# Editing a nanobody against Variovorax Imm1

Target, the immunity protein Imm1 from Variovorax (possibly one domain of it): MIDVTLNGELRAVASPQALRTALARFDADLPHYELWLCVPDGPSLCMLRSGPDAWLMHLRHPGDPGFTSEGDTARDGVAHYTLSNGQVDEYPLAWCIGLPRCHDAVVHFFASAGGRFDGVAWRES

Starting nanobody: QVQLVESGGGLVQPRGSLRLSCAASGFTSRIIYVSWYRQAPGKEREMVSTINIKLGRTNYSDSVKGRFTISRDNAKNTVYLHMNSLKPEDTAVYYCNALTFTGNPWGQGTQVTVSS

Folding the sequences together gives this model.
Amino acid sequence: MIDVTLNGELRAVASPQALRTALARFDADLPHYELWLCVPDGPSLCMLRSGPDAWLMHLRHPGDPGFTSEGDTARDGVAHYTLSNGQVDEYPLAWCIGLPRCHDAVVHFFASAGGRFDGVAWRES
Amino acid sequence: QVQLVESGGGLVQPRGSLRLSCAASGFTSRIIYVSWYRQAPGKEREMVSTINIKLGRTNYSDSVKGRFTISRDNAKNTVYLHMNSLKPEDTAVYYCNALTFTGNPWGQGTQVTVSS
Repeated sequence: MIDVTLNGELRAVASPQALRTALARFDADLPHYELWLCVPDGPSLCMLRSGPDAWLMHLRHPGDPGFTSEGDTARDGVAHYTLSNGQVDEYPLAWCIGLPRCHDAVVHFFASAGGRFDGVAWRES
Repeated sequence: QVQLVESGGGLVQPRGSLRLSCAASGFTSRIIYVSWYRQAPGKEREMVSTINIKLGRTNYSDSVKGRFTISRDNAKNTVYLHMNSLKPEDTAVYYCNALTFTGNPWGQGTQVTVSS
């Protein structure tokens, strides 16, 4: 039902618990990643991670300008992210939220079939 | 930045076919969705079709289902709209639009005219 892709590669995920276990392994095994969860014809969630920094983008439907996570707005500067095609890009540190909070949002999205997690402060894109 | 350039428009007979191209350049890894919109004279711009660049999933408006096909060639950073069984009501300026991590750029448009 929900498509999960890590760096462009489809992953089989059977349950919210399996997803949380997988996220811990992704963080342990990889220095960075682009993770997408997609409900067909419905909401999508991206977690973009570079080391300890990660941020989220939530789309309500295909073509939605969406919502970006809002972290500590006092953080200046950027983190560098390697995207699924290998290009490196920069995004504000102010968007980044802690990895546990990102995991909570990702698991919530999966368990609720596309819900936007209230534990994240969201900014309209 | 991401830039989009449409091409492939023209004059075509009813029941004819045409292929539009939307070529993307710049930071193309930022692209999440590419969509085709069209705007006929005196009408609002309307969504025609969209494709998720990451997953390849496609959507179509009811007015074009079964006649139009959207596809991608990621190696060329290009999205195509294959238009078949064209009708006079398909006459419009066709625009591509991208949803990216940081914005929603538009192309400048390409004219499609279907006449008898």

The site on Imm1 is built largely from strands, which present hydrophobic residues (Trp36, Cys38, Cys46, Trp55, Met57, Leu59, Leu83, Tyr91) alongside acidic ones (Asp3, Glu34, Asp89). Loops contribute Pro40, Asp41, Asn85 and the stretch from Pro62 to Pro65, and a helix adds Trp95.

All structures and binding effects here are computed, not measured. Numbering is sequential along each chain and follows no antibody scheme. Each mutant is built from and compared with the incumbent, the best design so far.

## Leu55→Phe and Leu99→Gln

These edits replace leucines in CDR2 and CDR3, whose contacts are unknown because the starting nanobody cannot be placed reliably. Predicted affinity increases, and the mutant becomes the incumbent.

Phe55 lies against target Asp3, Val4, Thr5, Trp36 and Cys38, while Gln99 hydrogen-bonds to the backbone of target Asp64. A broad ring plausibly suits the strand surface and an amide the loop backbone, but their contributions cannot be separated.

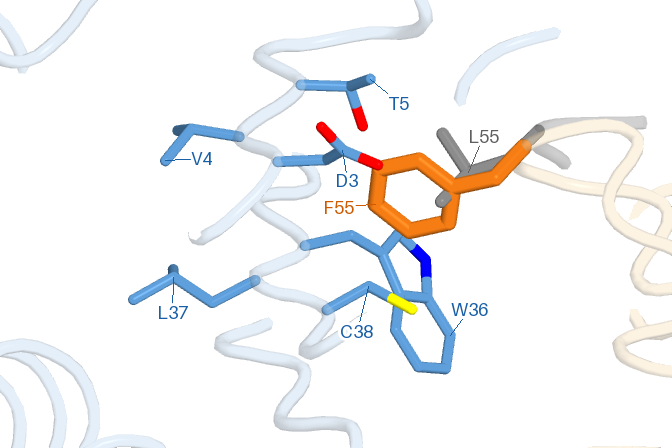
Leu55→Phe beside target Asp3, Thr5, Trp36 and Cys38, with the old side chain gray, the new one orange and target residues blue. Throughout, dashed lines are the polar contacts of just the one model drawn; a bond that most other predictions lack is treated as absent in the text.

## Thr28→Val and Phe101→Tyr

Thr28 in CDR1 makes a backbone hydrogen bond to target Gln87, and Phe101 in CDR3 sits among target Trp36, Cys46, Trp55, Met57 and Tyr91. The calculation disfavors the pair, so the incumbent stays.

Val28 only grazes target Asn85 and Gln87. Tyr101 keeps the ring contacts and adds hydrogen bonds to target Glu34 and Trp36. Burying its hydroxyl may cost more than those bonds repay, or the lost CDR1 bond may be responsible.

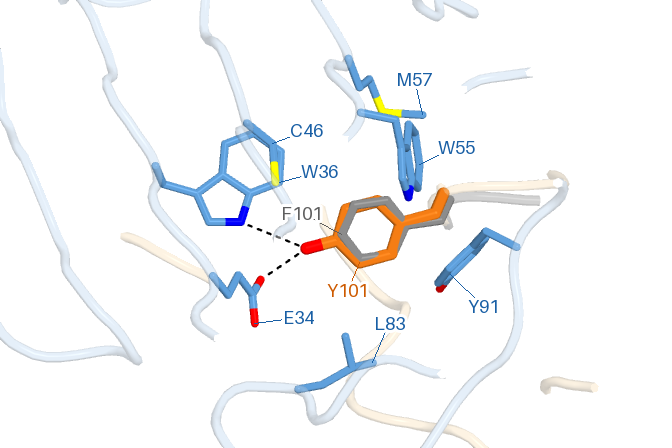
Phe101→Tyr among target Glu34, Trp36, Trp55, Met57 and Tyr91.

## Thr50→Ile and Asn59→Phe

In CDR2, Thr50 and Asn59 both brush target Pro62, and Asn59 also skims target Asp41. The edits are predicted to be harmless but bring no gain, and neither is kept.

Ile50 has no steady partner. Phe59 rests against target Asp41 and Pro62, while binder Tyr33 loses contact with target Leu59, so gains and losses may cancel.

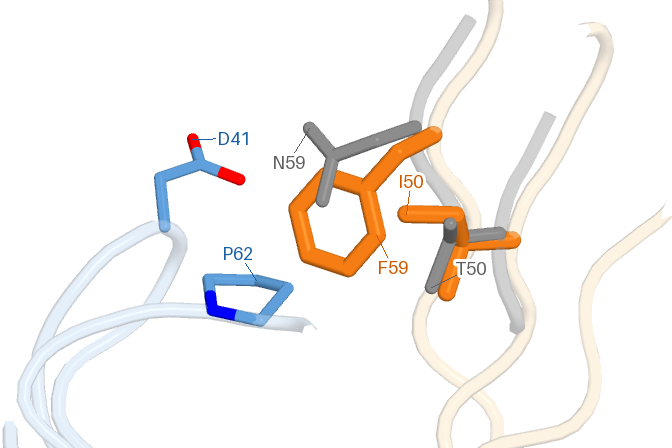
Asn59→Phe and Thr50→Ile with target Asp41 and Pro62.

## Arg30→Ser and Gln99→Lys

Arg30 in CDR1 forms a salt bridge with target Asp89, and binder Gln99 bonds to the backbone of target Asp64. Together the edits are predicted to stabilize the complex, and both carry forward.

Ser30 gives up the salt bridge and makes only glancing contact. Lys99 lies along target Met57 and Pro65 and hydrogen-bonds to the Pro65 backbone. Binder Tyr33 also gains bonds to the backbone of target Gly63 and Asp64. A closer fit to this loop may outweigh the lost charge pair.

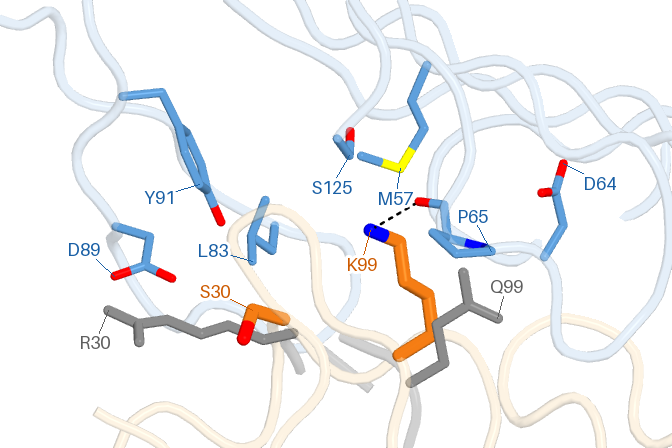
Gln99→Lys and Arg30→Ser with target Met57, Asp64, Pro65 and Asp89.

## Tyr33→Arg and Lys54→Ile

Tyr33 in CDR1 bonds to the backbone of target Gly63 and Asp64, while Lys54 in CDR2 pairs with target Glu34 and leans on Trp36. Predicted affinity decreases sharply, and the mutant is dropped.

No reliable binding pose remains, so the new contacts are unknown. Removing an aromatic loop contact and a salt bridge together probably takes away too much support.

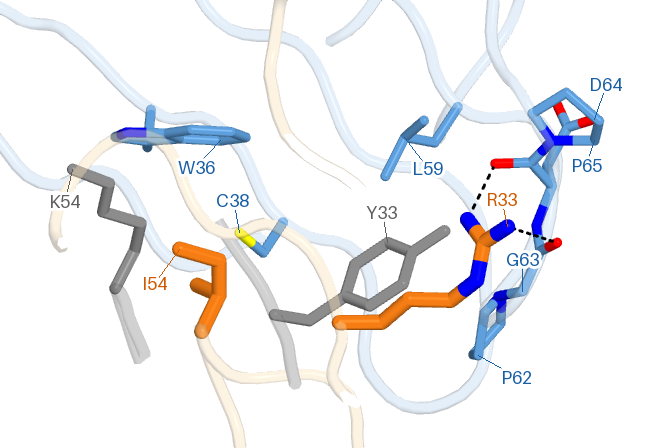
Tyr33→Arg and Lys54→Ile with target Trp36, Leu59, Gly63 and Asp64.

## Gly103→Ser

Gly103 in CDR3 has no consistent contact with Imm1. Predicted affinity is essentially unchanged, and glycine stays.

Serine finds no partner either, which probably explains the indifference. Elsewhere, binder Asn59 gains contact with target Pro62, while binder Ser29 loses its backbone bond to target Gln87 and binder Ile32 leaves target Leu59.

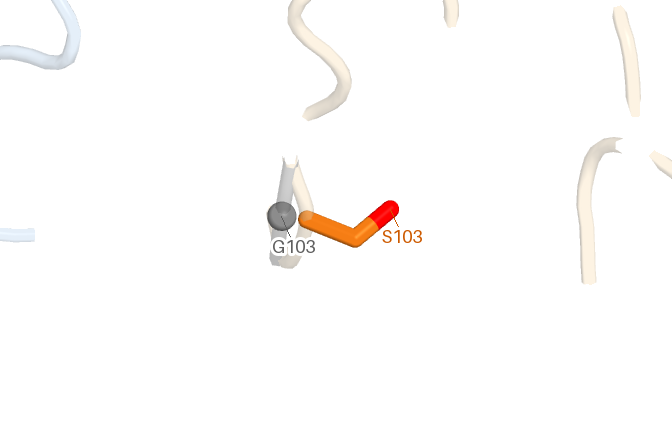
Gly103→Ser, with no target residue near enough to draw.

## Tyr33→Met and Thr100→Ser

Binder Tyr33 engages target Gly63 and Asp64, and Thr100 in CDR3 lightly touches target Met57. This mutant is predicted to be very harmful and is set aside.

Met33 reaches target Leu59 and Pro62 but does not replace the tyrosine's hydrogen bonds. Binder Ser29 and Ile32 also lose contacts. Since Ser100 behaves much like threonine, removing tyrosine is the likelier cause, though it is not tested alone.

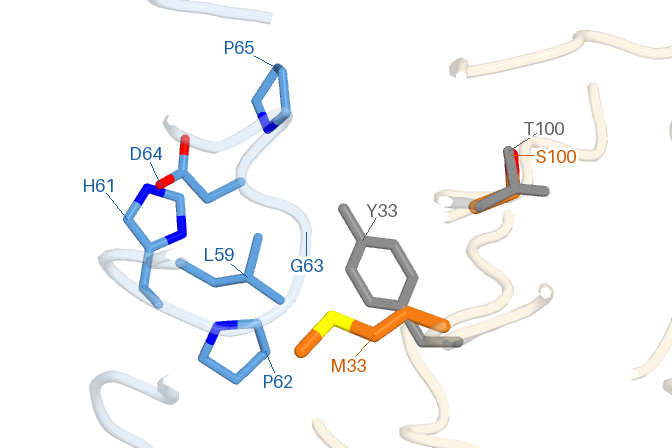
Tyr33→Met and Thr100→Ser near target Leu59, Pro62, Gly63 and Asp64.

## Thr102→Ile

Thr102 in CDR3 rests on target Tyr91. The calculation has no clear preference, so threonine remains.

Ile102 keeps that contact, suggesting that either branched side chain fits. Binder Ser29 gains contact with target Asn85, and binder Tyr33 loses its hold on target Gly63 and Asp64. Those loop bonds may therefore not be the whole value of tyrosine.

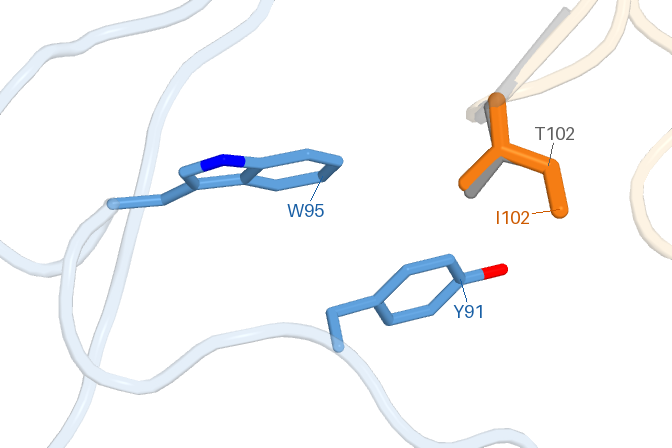
Thr102→Ile beside target Tyr91 and Trp95.

## Ile32→Leu

Ile32 in CDR1 touches target Trp36 and Leu59. Its isomer is predicted to destabilize the complex and is not adopted.

Leu32 retains only the Trp36 contact, although binder Gly26 and Ser29 gain hydrogen bonds to target Gln87 and Asn85, respectively. The Leu59 contact also disappears harmlessly with Gly103→Ser, so contacts alone do not explain the result. Isoleucine's branching near the backbone may better support the shape of CDR1.

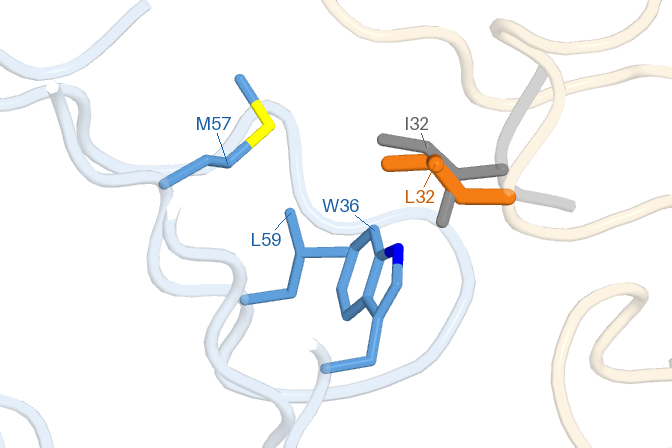
Ile32→Leu with target Trp36, Met57 and Leu59.

## Lys54→Pro and Lys99→Gln

Binder Lys54 contacts target Glu34 and Trp36, and binder Lys99 spans target Met57 and Pro65. Predicted affinity decreases, so both lysines stay.

Pro54 still touches Trp36 but cannot form the salt bridge. Gln99 holds Pro65, including its backbone, but misses Met57. CDR1 loses contacts too. The lost charges, reduced packing or proline's backbone constraint could each contribute.

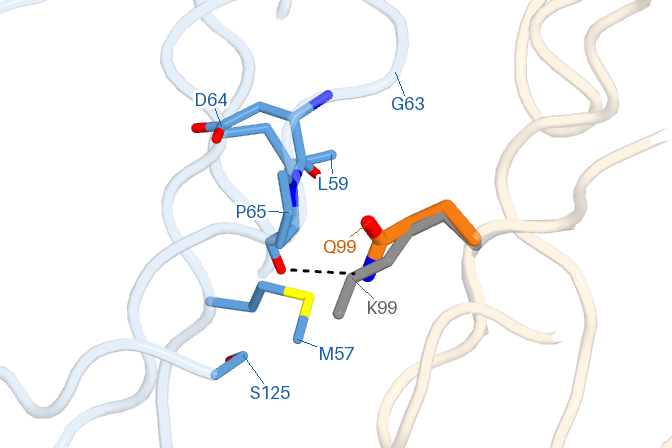
Lys99→Gln with target Met57, Asp64 and Pro65.

## Tyr33→Leu and Thr102→Pro

Binder Tyr33 bonds to the target's Gly63 and Asp64, and binder Thr102 meets target Tyr91. The calculation strongly disfavors this mutant, leaving the incumbent in place.

The nanobody can no longer be positioned with confidence. Leucine lacks tyrosine's reach, ring and hydroxyl, while proline may distort CDR3 next to Phe101.

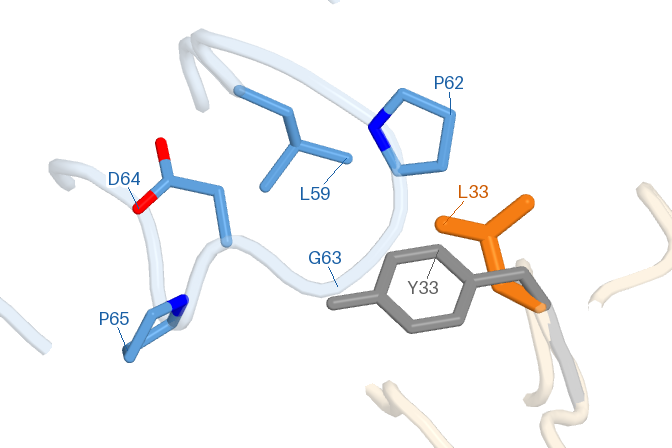
Tyr33→Leu, laid onto the incumbent's pose, beside target Leu59 and Pro62 through Pro65.

## Arg57→Met and Phe101→Ile

Arg57 in CDR2 forms a salt bridge with target Asp3 and lies against Pro40. Binder Phe101 fills the hydrophobic pocket around target Trp55. The pair is predicted to destabilize the complex severely and is discarded.

No dependable pose emerges. Methionine cannot pair with an acid, and isoleucine probably underfills the pocket; either loss could dominate.

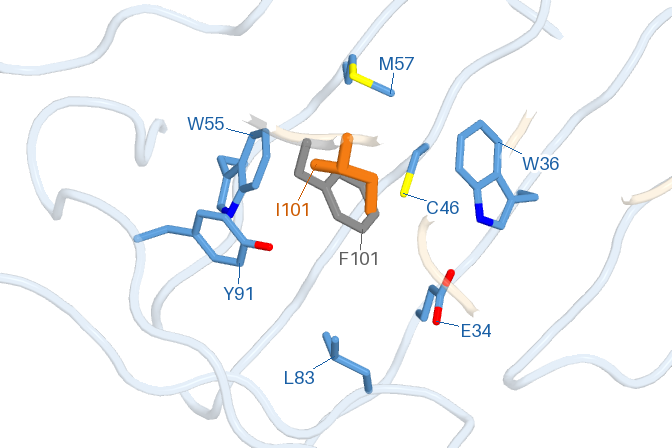
Phe101→Ile with target Trp36, Cys46, Trp55, Met57, Leu83 and Tyr91.

## Gly26→Asn

Gly26 in CDR1 makes marginal contact with target Gln87. The edit is predicted to be helpful and joins the incumbent.

Asn26 itself has no stable target contact. Binder Ser29 shifts from target Gln87 to hydrogen-bond with Asn85, binder Thr28 settles against Gln87, and binder Ile32 leaves target Leu59. The benefit seems indirect, perhaps because replacing a flexible glycine reshapes the loop.

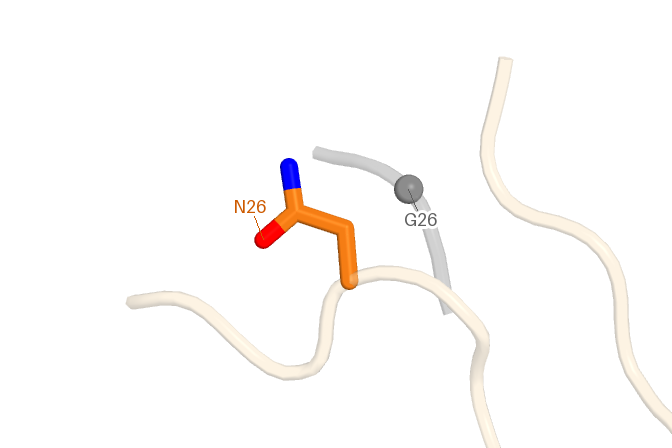
Gly26→Asn, with the old binder laid onto the new pose and no target residue near enough to draw.

## Ile32→Leu and Lys99→Gly

Binder Ile32 now touches only target Trp36, while binder Lys99 still engages target Met57 and Pro65. Predicted affinity decreases, and neither edit is retained.

Leu32 keeps the Trp36 contact, but Gly99 holds nothing. CDR1 also trades contacts with target Asn85 and Gln87 for bonds to Asp89 and Tyr91. Losing lysine plausibly hurts, but Ile32→Leu is disfavored alone, so glycine's share is uncertain.

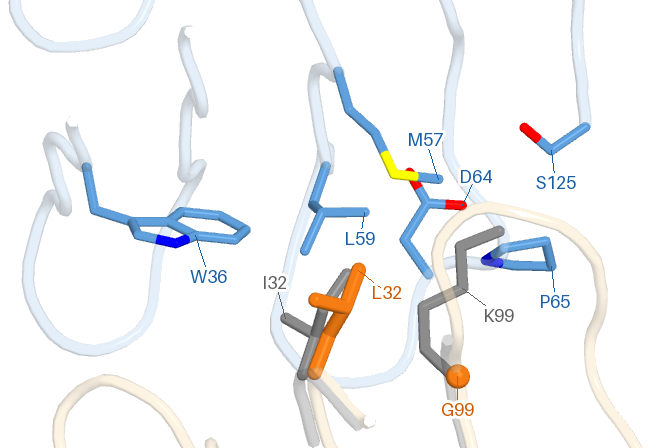
Lys99→Gly and Ile32→Leu with target Trp36, Met57, Leu59 and Pro65.

## Thr50→Leu and Asn104→Leu

Binder Thr50 now rests on target Pro62, and Asn104 in CDR3 just reaches target Pro65. The calculation favors the mutant, which becomes the incumbent.

Leu50 keeps the Pro62 contact, Leu104 packs against Pro65, and binder Thr102 gains contact with target Trp95. Leucines probably suit the nonpolar proline rings, though neither edit can take sole credit.

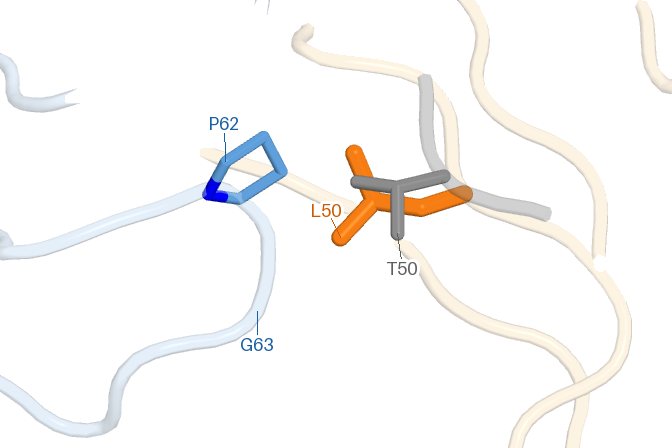
Thr50→Leu beside target Pro62 and Gly63.

## The resulting design

The best design carries Gly26→Asn, Arg30→Ser, Thr50→Leu, Leu55→Phe, Leu99→Lys and Asn104→Leu. Its interface is confidently modelled, and the calculation greatly favors it over the start.

Final sequence: QVQLVESGGGLVQPRGSLRLSCAASNFTSSIIYVSWYRQAPGKEREMVSLINIKFGRTNYSDSVKGRFTISRDNAKNTVYLHMNSLKPEDTAVYYCNAKTFTGLPWGQGTQVTVSS

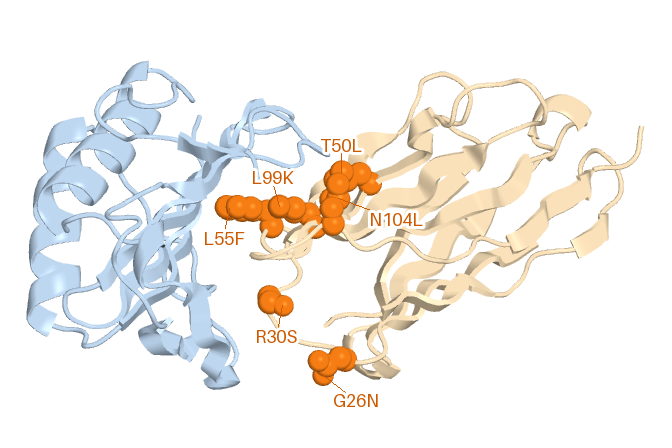
The whole final complex, with Imm1 pale blue, the nanobody pale orange and side chains that differ from the start as orange spheres.

## What Imm1 wants from a binder

The predictions favor an aromatic center: binder Phe101 in the pocket of target Trp36, Cys46, Trp55, Met57, Leu83 and Tyr91, with binder Phe55 and Ile32 also covering Trp36. Beside it, positive side chains at binder positions 54 and 57 pair with target Glu34 and Asp3.

Along the target's Pro62 to Pro65 loop, the favored design combines hydrogen-bond donors that reach the backbone, Tyr33 and Lys99, with nonpolar Leu50 and Leu104 on the prolines. Polar Ser29 and Asn59 on the binder add bonds to target Asn85 and Asp41.

The predictions argue against leucine at binder position 32 and, on the evidence of paired edits only, against replacing Tyr33, Lys54, Arg57, Lys99 or Phe101. Extra contacts alone are a poor guide: the Tyr101 mutant adds hydrogen bonds in the pocket and is disfavored, while the Ser30 mutant sheds a salt bridge and is favored.